# Editing an antibody Fv against a RidA family protein

The target is a RidA family protein from an unclassified Pseudonocardia.

Target sequence (residues cited without a prefix): MERISVNPVTWSQPMGFDQAVVVSGAGRTVYCSGQTAMSADGAPLHDGDLPAQLATSLDNLEGVLVAAGTGLAGLVRLTVYATDVDALLEHYGVLAARLGAAGVAPATTVLGVTRLAVPGQLVELEGTAAM

Starting Fv (heavy chain H: and light chain L:, each numbered sequentially): VH: QVQLQQPGAELVKPGASVKLSCKASGYTSINITMNWVKQRPGQGLEWIGNIFLKINVVNYNERFKSKATLTVDTSSSTAYMQLSSLTSDDSAVYYCARMDYLSPDEFYWGQGTLVTVSA VL: EIVMTQAAPSVPVTPGESVSISCRSSKSVNDERDQTLLYWFLQRPGQSPQLLIYRGSERYSGVPDRFSGSGSGTAFTLRISRVEAEDVGVYYCLQSHELPLTFGAGTKLELK

Predicted starting complex, target first:
């Protein structure tokens, strides 16, 4: 598999994301369901604590990717849904540090929503990986 | 007009840590970084790292990853750099510099903090 | 990663002369839109650096027109026409194309 970062402008790279990612020769693609701060038993965690919810959502995303035979390093696309975009951006360093440690800069979108499906959840991560 | 305020000098002992401040005035956006730069007496400029002031994303020069820790307090518009395990090699002037990735003519320097590590 | 080279550590000059200061990069510092991601700074004795040129050739507001920048890709020149006593100091180039940000070693301009 060949992965090419595409950045006609360079301002996003220090933030931890590429403008586009081109994938060639991938044998498998993983489409993840949205991941929120849920326990293994389906209980919502970290009510009111956005950075803890973001970290737990990342743990859950990583767990799904590992079960699929890859990891965070396989991410090519990430969408971040937040109920309060300004609050999410203040804690964006949590996301960027975790992806940086995995050596990956997926094509990323952050956007606001009125609410998430589970009451009390403030952030949701939707990932796509290639391997 | 952006103004960057740094304390003038810090005298510290070997093995200690010091936390340097850089207070910025003015508007911030997701593209704006505070950069930290080291200059030993009579020597050139070395980029230590930067931090995105609004989104709290940090980038380090690999050479400084174990020496420097960059943080920001958004409520006071103050960026910080902590230097750990100080040695005489850390004696230098440390500048903060505000850079806007989308407006490259907005590149402003503080006056620098002279750190002296006395033996 | 990108090494910035200013081959001349110092340049002596007589007031009124013109001089050129060179900077080279180990890799292109142009983005895909062909913007040159290069800065020139002057550091006068006892002072912090000050911005002279951005995007390789654009003068910062208030910088005299005797300063001009040229070049792209991997080779850059700062030209100073009719050098004045206030131009004494160390000139640094900086690339912002990729992290880590890297400076040249500096070129000291000295009056004879």
């Amino acid at each position: 598999m060949e992965r090419i970062s595409v950045n006609p402008v360079t301002w996003s790279q220090p933030m931890g994301f590429d403008q586009a990612v081109v994938v060639s020769g991938a044998g498998r693609t993983v489409y993840c369901s949205g991941q929120t701060a849920m326990s293994a038993d389906g209980a919502p965690l970290h009510d009111g604590d956005l950075p803890a919810q973001l970290a737990t959502s990342l743990d859950n995303l990583e767990g799904v990717l590992v079960a699929a035979g890859t990891g965070l390093a396989g991410l090519v696309r990430l969408t971040v849904y937040a109920t309060d975009v300004d609050a999410l951006l203040e804690h964006y360093g949590v996301l960027a540090a975790r992806l940086g440690a995995a050596g990956v800069a997926p094509a990323t979108t952050v956007l606001g929503v009125t609410r998430l499906a589970v009451p009390g959840q403030l952030v949701e991560l939707e990932g796509t990986a290639a391997m | 007009q952006v103004q960057l305020q740094q304390p003038g000098a810090e005298l510290v002992k070997p093995g200690a840590s010091v936390k340097l401040s850089c207070k910025a005035s003015g508007y911030t956006s997701i593209n704006i970084t505070m950069n930290w730069v080291k200059q030993r007496p009579g020597q050139g400029l070395e980029w230590i790292g930067n931090i995105f002031l609004k989104i709290n994303v940090v980038n380090y020069n690999e050479r400084f990853k174990s020496k420097a820790t960059l943080t920001v307090d958004t409520s006071s518009s103050t960026a910080y750099m902590q230097l750990s395990s100080l040695t005489s090699d850390d004696s230098a002037v440390y500048y903060c510099a505000r850079m806007d990735y989308l407006s490259p003519d907005e590149f402003y320097w503080g006056q620098g903090t002279l750190v002296t590590v006395s033996a | 990663e990108i090494v910035m080279t200013q081959a001349a550590p110092s340049v002596p000059v007589t007031p009124g002369e013109s001089v050129s200061i060179s900077c080279r990069s180990s890799k292109s510092v142009n983005d895909e839109r062909d913007q040159t991601l290069l800065y020139w700074f002057l550091q006068r004795p006892g002072q912090s650096p000050q911005l002279l040129i951005y995007r390789g050739s654009e003068r910062y507001s208030g910088v005299p027109d005797r300063f001009s920048g040229s070049g792209s890709g991997t080779a850059f020149t700062l030209r100073i026409s009719r050098v004045e006593a206030e131009d004494v100091g160390v000139y640094y180039c900086l690339q912002s194309h990729e992290l880590p940000l890297t400076f040249g070693a500096g070129t000291k301009l000295e009056l004879k």

All structures and outcomes here come from computation, not laboratory measurement.

## Trial 1. H: valine 57 to alanine, H: tyrosine 101 to asparagine, H: leucine 102 to valine

What do smaller side chains in CDR-H2 and CDR-H3 do?

Result: Predicted binding is greatly reduced. Originally, H:Val57 rests against Met15, Tyr92 and Ala96, H:Tyr101 against Trp11 and Pro14, and H:Leu102 against Trp11. The variant cannot be placed reliably, perhaps because too much nonpolar surface is gone. The start remains the running best.

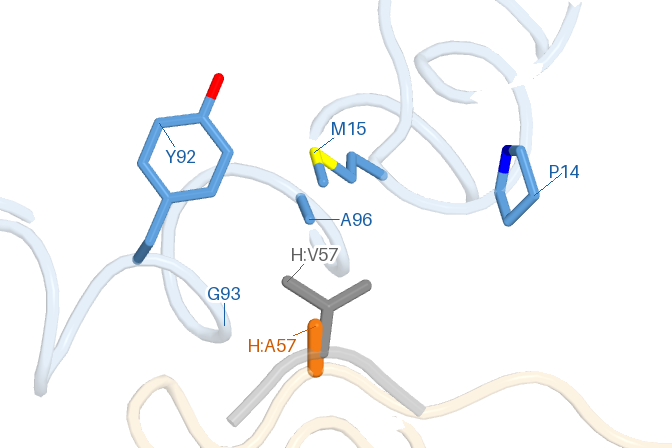
H: valine 57 to alanine, overlaid on the earlier pose near Met15, Tyr92 and Ala96, with the old side chain gray, the new orange and the target blue. The close-ups each come from a single predicted structure, whose polar contacts are dashed; the text counts only contacts that most of the models share.

## Trial 2. L: glutamate 32 to glutamine, L: arginine 33 to tyrosine, L: histidine 97 to leucine

What if CDR-L1 loses two charges and CDR-L3 gains a nonpolar residue?

Result: The design ranks higher and becomes the running best, carrying all three edits forward. L:Gln32 keeps the glutamate's contact with Pro8 and adds a hydrogen bond between their backbones. L:Tyr33 covers Pro8 as well as Val9, which the arginine already met. Where histidine grazed Thr10, L:Leu97 packs against it and bonds to it through its own backbone. Uncharged residues plausibly suit this largely nonpolar target loop, though no single edit can be credited.

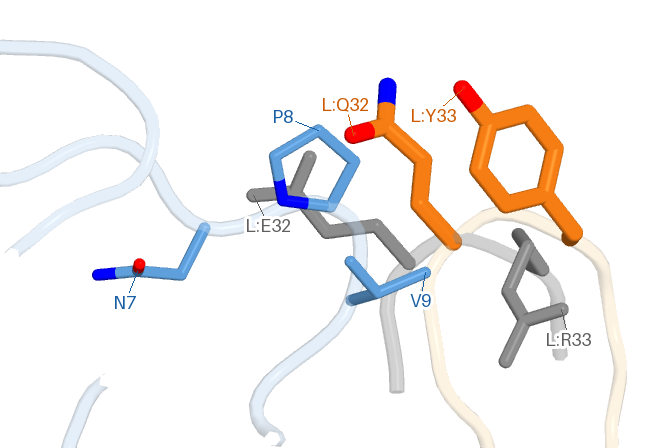
L: glutamate 32 to glutamine and L: arginine 33 to tyrosine, beside Asn7, Pro8 and Val9.

## Trial 3. L: aspartate 31 to tryptophan, L: tyrosine 33 to tryptophan

How do two large rings fare in CDR-L1?

Result: A weaker binder is expected. L:Asp31 only brushed the target, whereas L:Trp31 lies along Asn7 through Thr10 and hydrogen-bonds to the backbone of Asn7 and Pro8. L:Trp33 still covers Pro8 and Val9. However, L:Gln32 loses its backbone bond and L:Leu97 its hold on Thr10, losses that may outweigh the gains.

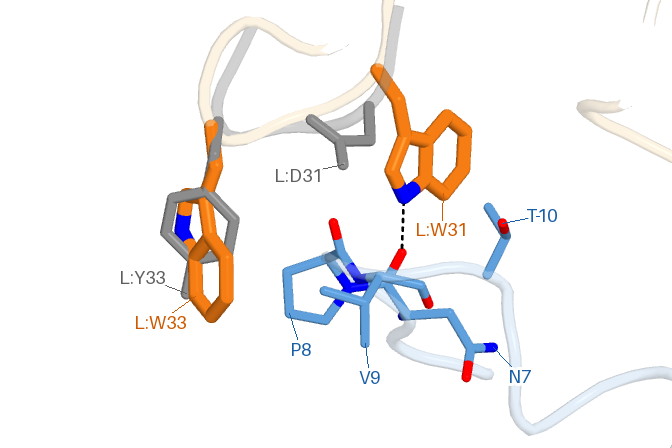
L: aspartate 31 and L: tyrosine 33, each to tryptophan, along Asn7 through Thr10.

## Trial 4. H: valine 57 to phenylalanine, L: tyrosine 33 to tryptophan

What follows from adding bulk to both CDR-H2 and CDR-L1?

Result: The variant ranks far lower, with no dependable placement. Phenylalanine may overfill the space H:Val57 occupies between Met15, Tyr92 and Ala96, though the tryptophan could share the blame.

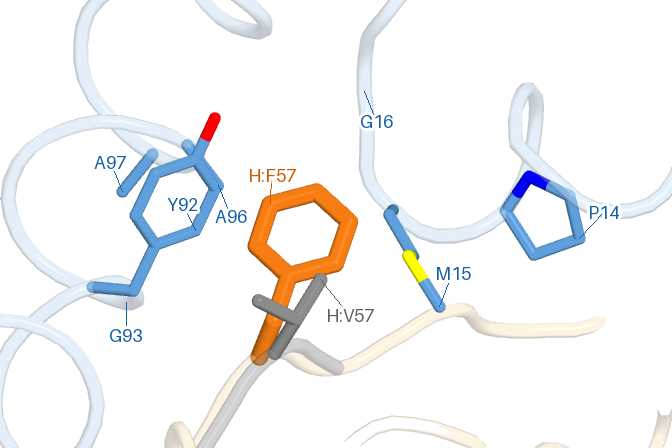
H: valine 57 to phenylalanine, overlaid on the earlier pose near Met15, Tyr92 and Ala96.

## Trial 5. H: phenylalanine 52 to valine, H: valine 57 to alanine, H: tyrosine 101 to methionine

What if three heavy-chain contact residues become smaller nonpolar ones?

Result: Predicted binding falls sharply, and the bound arrangement is uncertain. H:Phe52 and H:Tyr101 both lay against Pro14, and aromatic rings pack well on proline. Removing them while trimming H:Val57 probably leaves Pro14 and Met15 poorly covered.

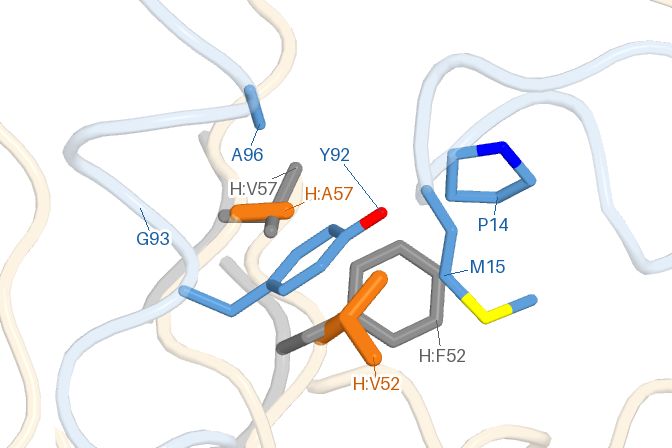
H: valine 57 to alanine and H: phenylalanine 52 to valine, near Pro14, Met15 and Tyr92.

## Trial 6. H: asparagine 59 to aspartate, H: tyrosine 101 to proline, L: tyrosine 33 to arginine

How does the interface respond to two new charges and a CDR-H3 proline?

Result: This is expected to be a much weaker binder, and no convincing complex emerges. H:Asn59 hydrogen-bonded to the backbone of Pro14, a bond aspartate cannot donate. The tyrosine rings that met Trp11 and Pro8 also disappear, so several causes are possible.

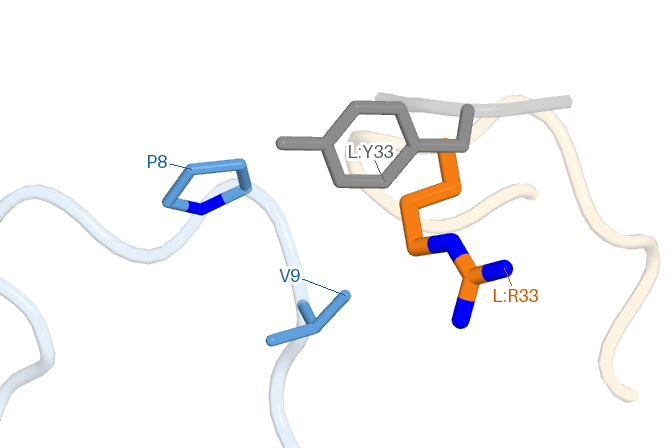
L: tyrosine 33 to arginine, overlaid on the earlier pose beside Pro8 and Val9.

## Trial 7. H: isoleucine 30 to glutamate, H: phenylalanine 52 to leucine, L: leucine 97 to glutamine

What happens when CDR-H1 and CDR-L3 turn more polar and CDR-H2 loses a ring?

Result: The design ranks far below the running best and has no trustworthy placement. H:Ile30 sat at the edge of Met15 and Leu89, probably poor company for a charge. The packing of H:Phe52 against Pro14 and Met15, and of L:Leu97 against Thr10, may suffer too.

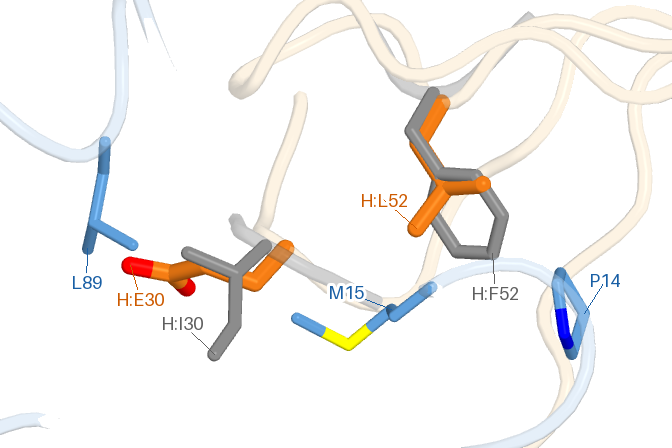
H: phenylalanine 52 to leucine and H: isoleucine 30 to glutamate, near Pro14, Met15 and Leu89.

## Trial 8. H: lysine 54 to glycine, H: tyrosine 101 to phenylalanine

What comes of removing a CDR-H2 side chain and a CDR-H3 hydroxyl?

Result: Predicted binding is greatly reduced, leaving the pose unresolved. The old contacts do not explain this: H:Lys54 only skimmed Leu89 and Glu90, and phenylalanine retains the ring that met Trp11 and Pro14. Glycine may loosen its loop, or the hydroxyl may matter.

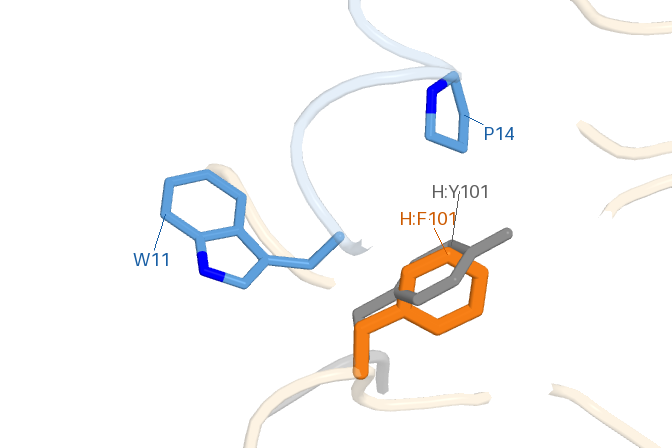
H: tyrosine 101 to phenylalanine, beside Trp11 and Pro14.

## Trial 9. H: lysine 54 to valine, H: tyrosine 101 to tryptophan

How do a branched residue and a larger ring fare at those same positions?

Result: The variant ranks lower. H:Val54 remains marginal to Leu89 and Glu90, and H:Trp101 keeps the tyrosine's partners, Trp11 and Pro14. Elsewhere, L:Leu97 stops packing against Thr10, which suggests a small shift in fit.

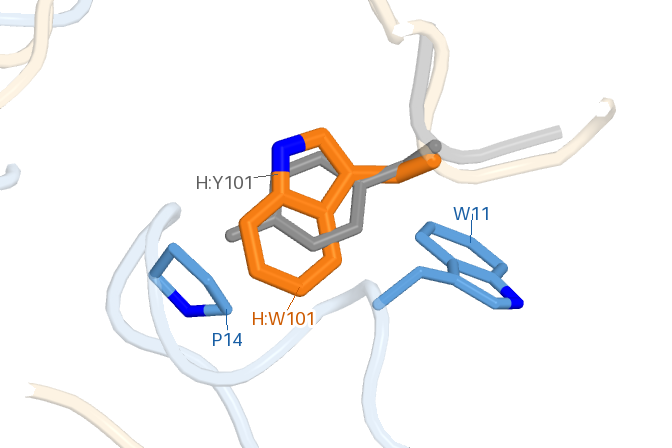
H: tyrosine 101 to tryptophan, beside Trp11 and Pro14.

## Trial 10. L: glutamine 32 to phenylalanine, L: leucine 37 to glutamine

What if one CDR-L1 position turns aromatic and another polar?

Result: Predicted binding is essentially unchanged, and the edits are not kept. L:Phe32 preserves both the packing and the backbone bond with Pro8, so neither seems to require glutamine. L:Gln37 gives up only a faint contact with Thr10.

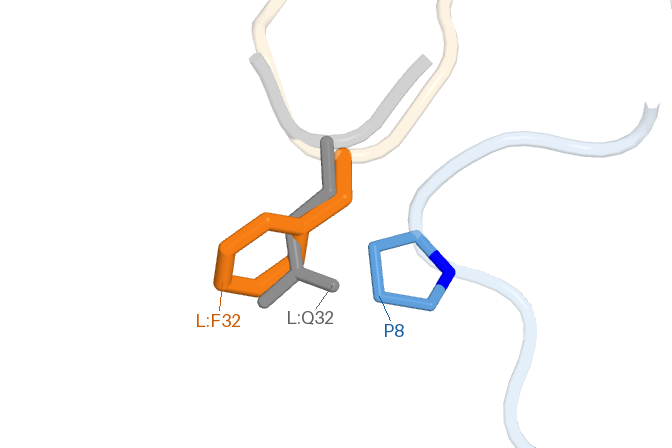
L: glutamine 32 to phenylalanine, beside Pro8.

## Trial 11. H: isoleucine 55 to leucine, H: tyrosine 101 to threonine, L: aspartate 31 to proline

What is the effect of different branching in CDR-H2, less bulk in CDR-H3 and a CDR-L1 proline?

Result: A much weaker binder is expected, with no settled pose. H:Ile55 fitted against Met15, Leu89 and Tyr92 while bonding backbone to backbone with Gly93. Leucine might disturb that fit, but losing the H:Tyr101 ring or stiffening CDR-L1 could equally be responsible.

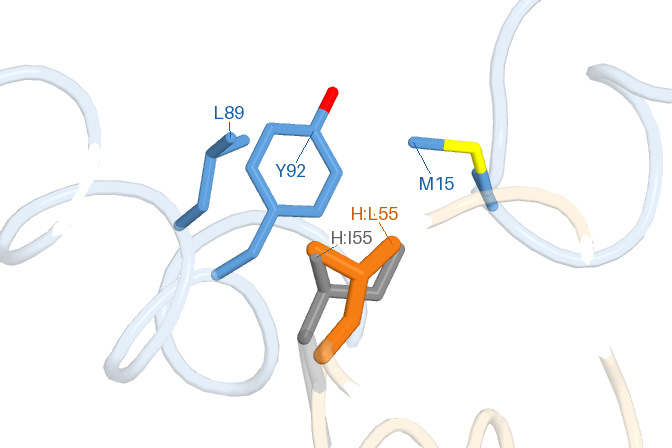
H: isoleucine 55 to leucine, among Met15, Leu89 and Tyr92.

## Trial 12. H: isoleucine 30 to proline, H: valine 58 to proline, L: tyrosine 33 to arginine

What do prolines in CDR-H1 and CDR-H2 do alongside a restored CDR-L1 arginine?

Result: Predicted binding is reduced. Neither proline holds a target contact, and L:Arg33 bonds to the Pro8 backbone but leaves Val9. H:Asn31 gains Trp11 and H:Asn56 gains Glu90, yet H:Ile55 and L:Gln32 lose their backbone bonds and H:Val57 leaves Met15. The binder appears to shift to a less favorable seat.

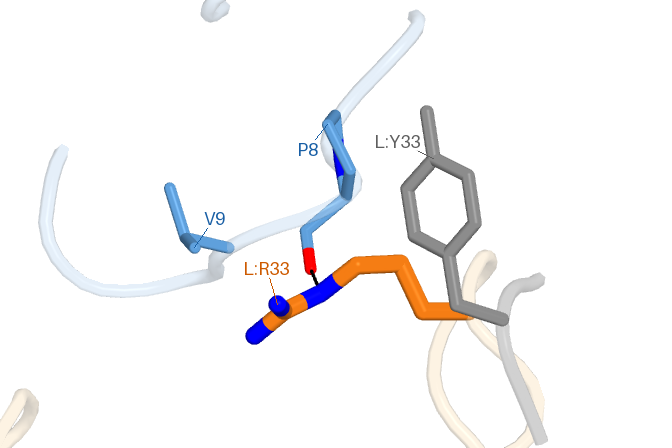
L: tyrosine 33 to arginine beside Pro8 and Val9, with the old binder overlaid on the new pose.

## Trial 13. H: phenylalanine 52 to tryptophan, H: leucine 102 to asparagine, L: leucine 99 to valine

How does a larger CDR-H2 ring combine with a polar CDR-H3 residue and a shorter one in CDR-L3?

Result: The design ranks far lower and cannot be positioned with confidence. H:Phe52 and L:Leu99 both met Pro14, while H:Leu102 met Trp11. Crowding from the tryptophan, lost nonpolar packing at the other sites, or both could be the cause.

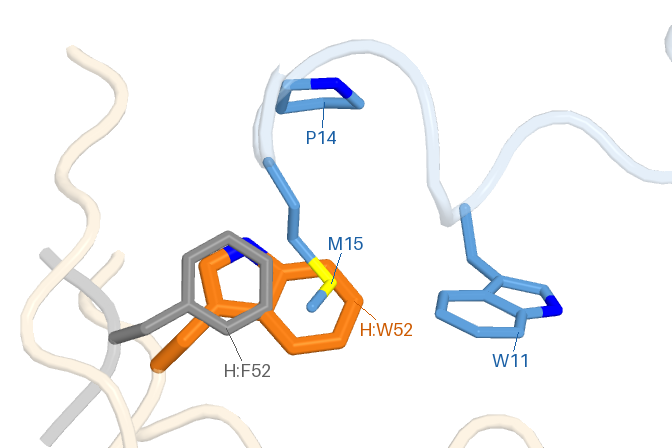
H: phenylalanine 52 to tryptophan, near Trp11, Pro14 and Met15.

## Trial 14. H: lysine 54 to tyrosine, L: tyrosine 33 to arginine

What if CDR-H2 trades a charge for a ring while CDR-L1 does the reverse?

Result: Predicted binding drops steeply. H:Tyr54 packs against Leu89, which the lysine only skimmed, and CDR-H1 gains contact with Trp11 and Met15. But as in trial 12, L:Arg33 bonds to Pro8 and leaves Val9, H:Ile55 and L:Gln32 lose their backbone bonds, and H:Val57 leaves Met15. The repetition casts suspicion on the arginine without isolating it.

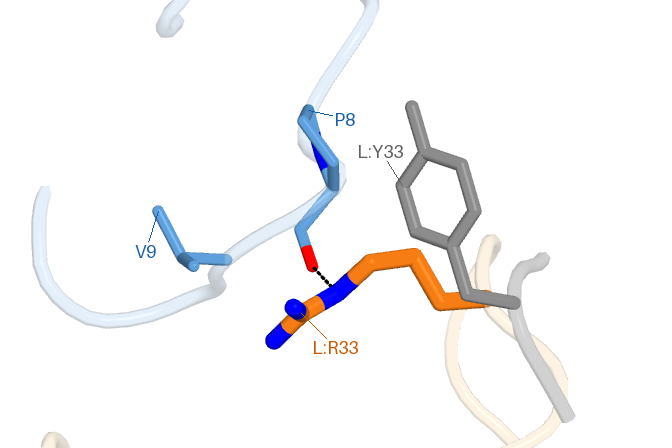
L: tyrosine 33 to arginine near Pro8 and Val9, with the old binder superimposed on the new pose.

## Trial 15. H: asparagine 31 to phenylalanine, H: serine 103 to arginine

What do a ring in CDR-H1 and a charge in CDR-H3 bring?

Result: This is expected to be a stronger binder, and both edits join the running best. H:Asn31 hardly reached Met15, whereas H:Phe31 packs against both Trp11 and Met15, and neighboring H:Ile30 now settles against Met15 too. Like the serine, H:Arg103 makes no lasting target contact. The ring, well suited to tryptophan and methionine, is the likelier cause, although the edits are not tested separately.

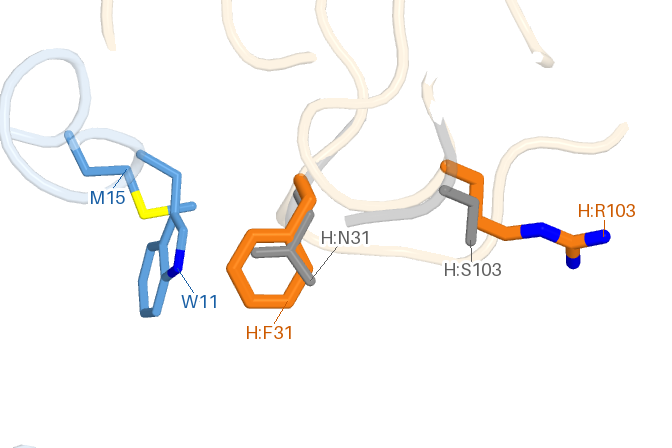
H: asparagine 31 to phenylalanine and H: serine 103 to arginine, with Trp11 and Met15.

## Trial 16. H: phenylalanine 52 to isoleucine, H: lysine 54 to arginine, L: leucine 97 to serine

What happens when CDR-H2 swaps a ring and a basic residue while a CDR-L3 side chain shrinks?

Result: The variant ranks far lower. H:Ile52 still meets Pro14 and Met15, H:Arg54 gains a salt bridge with Asp86, and H:Tyr101 reaches Thr10. However, H:Ile55 and H:Val57 both leave Met15, and L:Ser97 loses the leucine's packing and bond with Thr10. The new contacts apparently cannot repay those losses.

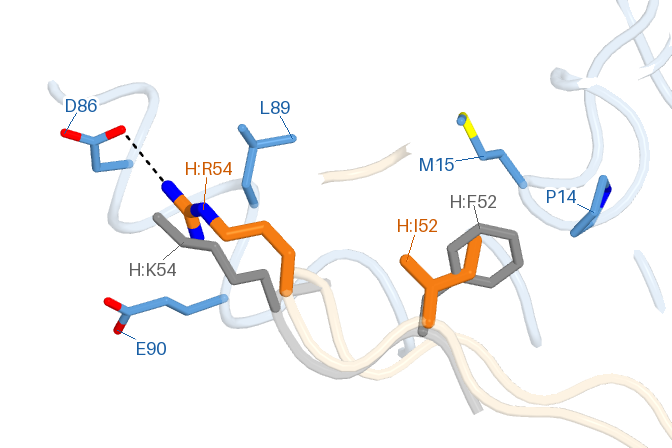
H: phenylalanine 52 to isoleucine and H: lysine 54 to arginine, near Pro14, Met15 and Asp86.

## The overall best design

The design from trial 15 ranks highest, far above the start. It carries H: asparagine 31 to phenylalanine, H: serine 103 to arginine, L: glutamate 32 to glutamine, L: arginine 33 to tyrosine and L: histidine 97 to leucine.

Final sequence: VH: QVQLQQPGAELVKPGASVKLSCKASGYTSIFITMNWVKQRPGQGLEWIGNIFLKINVVNYNERFKSKATLTVDTSSSTAYMQLSSLTSDDSAVYYCARMDYLRPDEFYWGQGTLVTVSA VL: EIVMTQAAPSVPVTPGESVSISCRSSKSVNDQYDQTLLYWFLQRPGQSPQLLIYRGSERYSGVPDRFSGSGSGTAFTLRISRVEAEDVGVYYCLQSLELPLTFGAGTKLELK

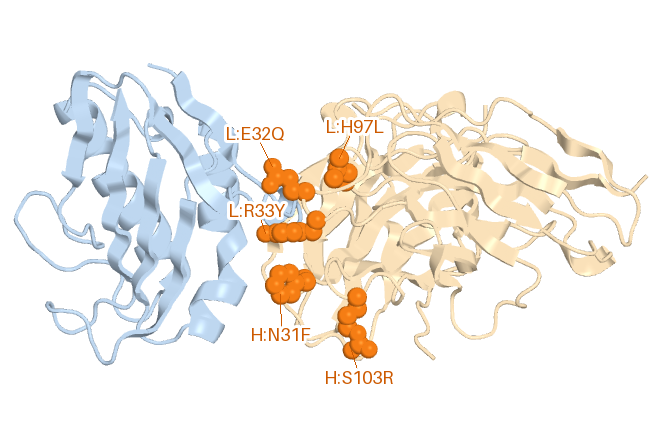
The final complex, with the target pale blue, the binder pale orange and side chains that differ from the start as orange spheres.

## What does this target want from a binder?

The predictions favor close nonpolar cover of Trp11, Pro14 and Met15. That comes from aromatic H:Phe31, H:Phe52 and H:Tyr101, supported by aliphatic H:Ile30, H:Leu102 and L:Leu99, with H:Asn59 donating a hydrogen bond to Pro14. Compact, branched H:Ile55 and H:Val57 link Met15 to the helix bearing Tyr92.

Along Pro8 to Thr10, the predictions favor uncharged residues: L:Tyr33, L:Leu97, and either L:Gln32 or L:Phe32.

They disfavor combinations that resize the central side chains or make them polar, and those that restore L:Arg33. Every variant replacing H:Phe52, H:Val57 or H:Tyr101 ranks lower, though always alongside other edits. Above all, they disfavor new contacts that come at the expense of Met15 packing or the hydrogen bonds to Pro8, Thr10 and Gly93.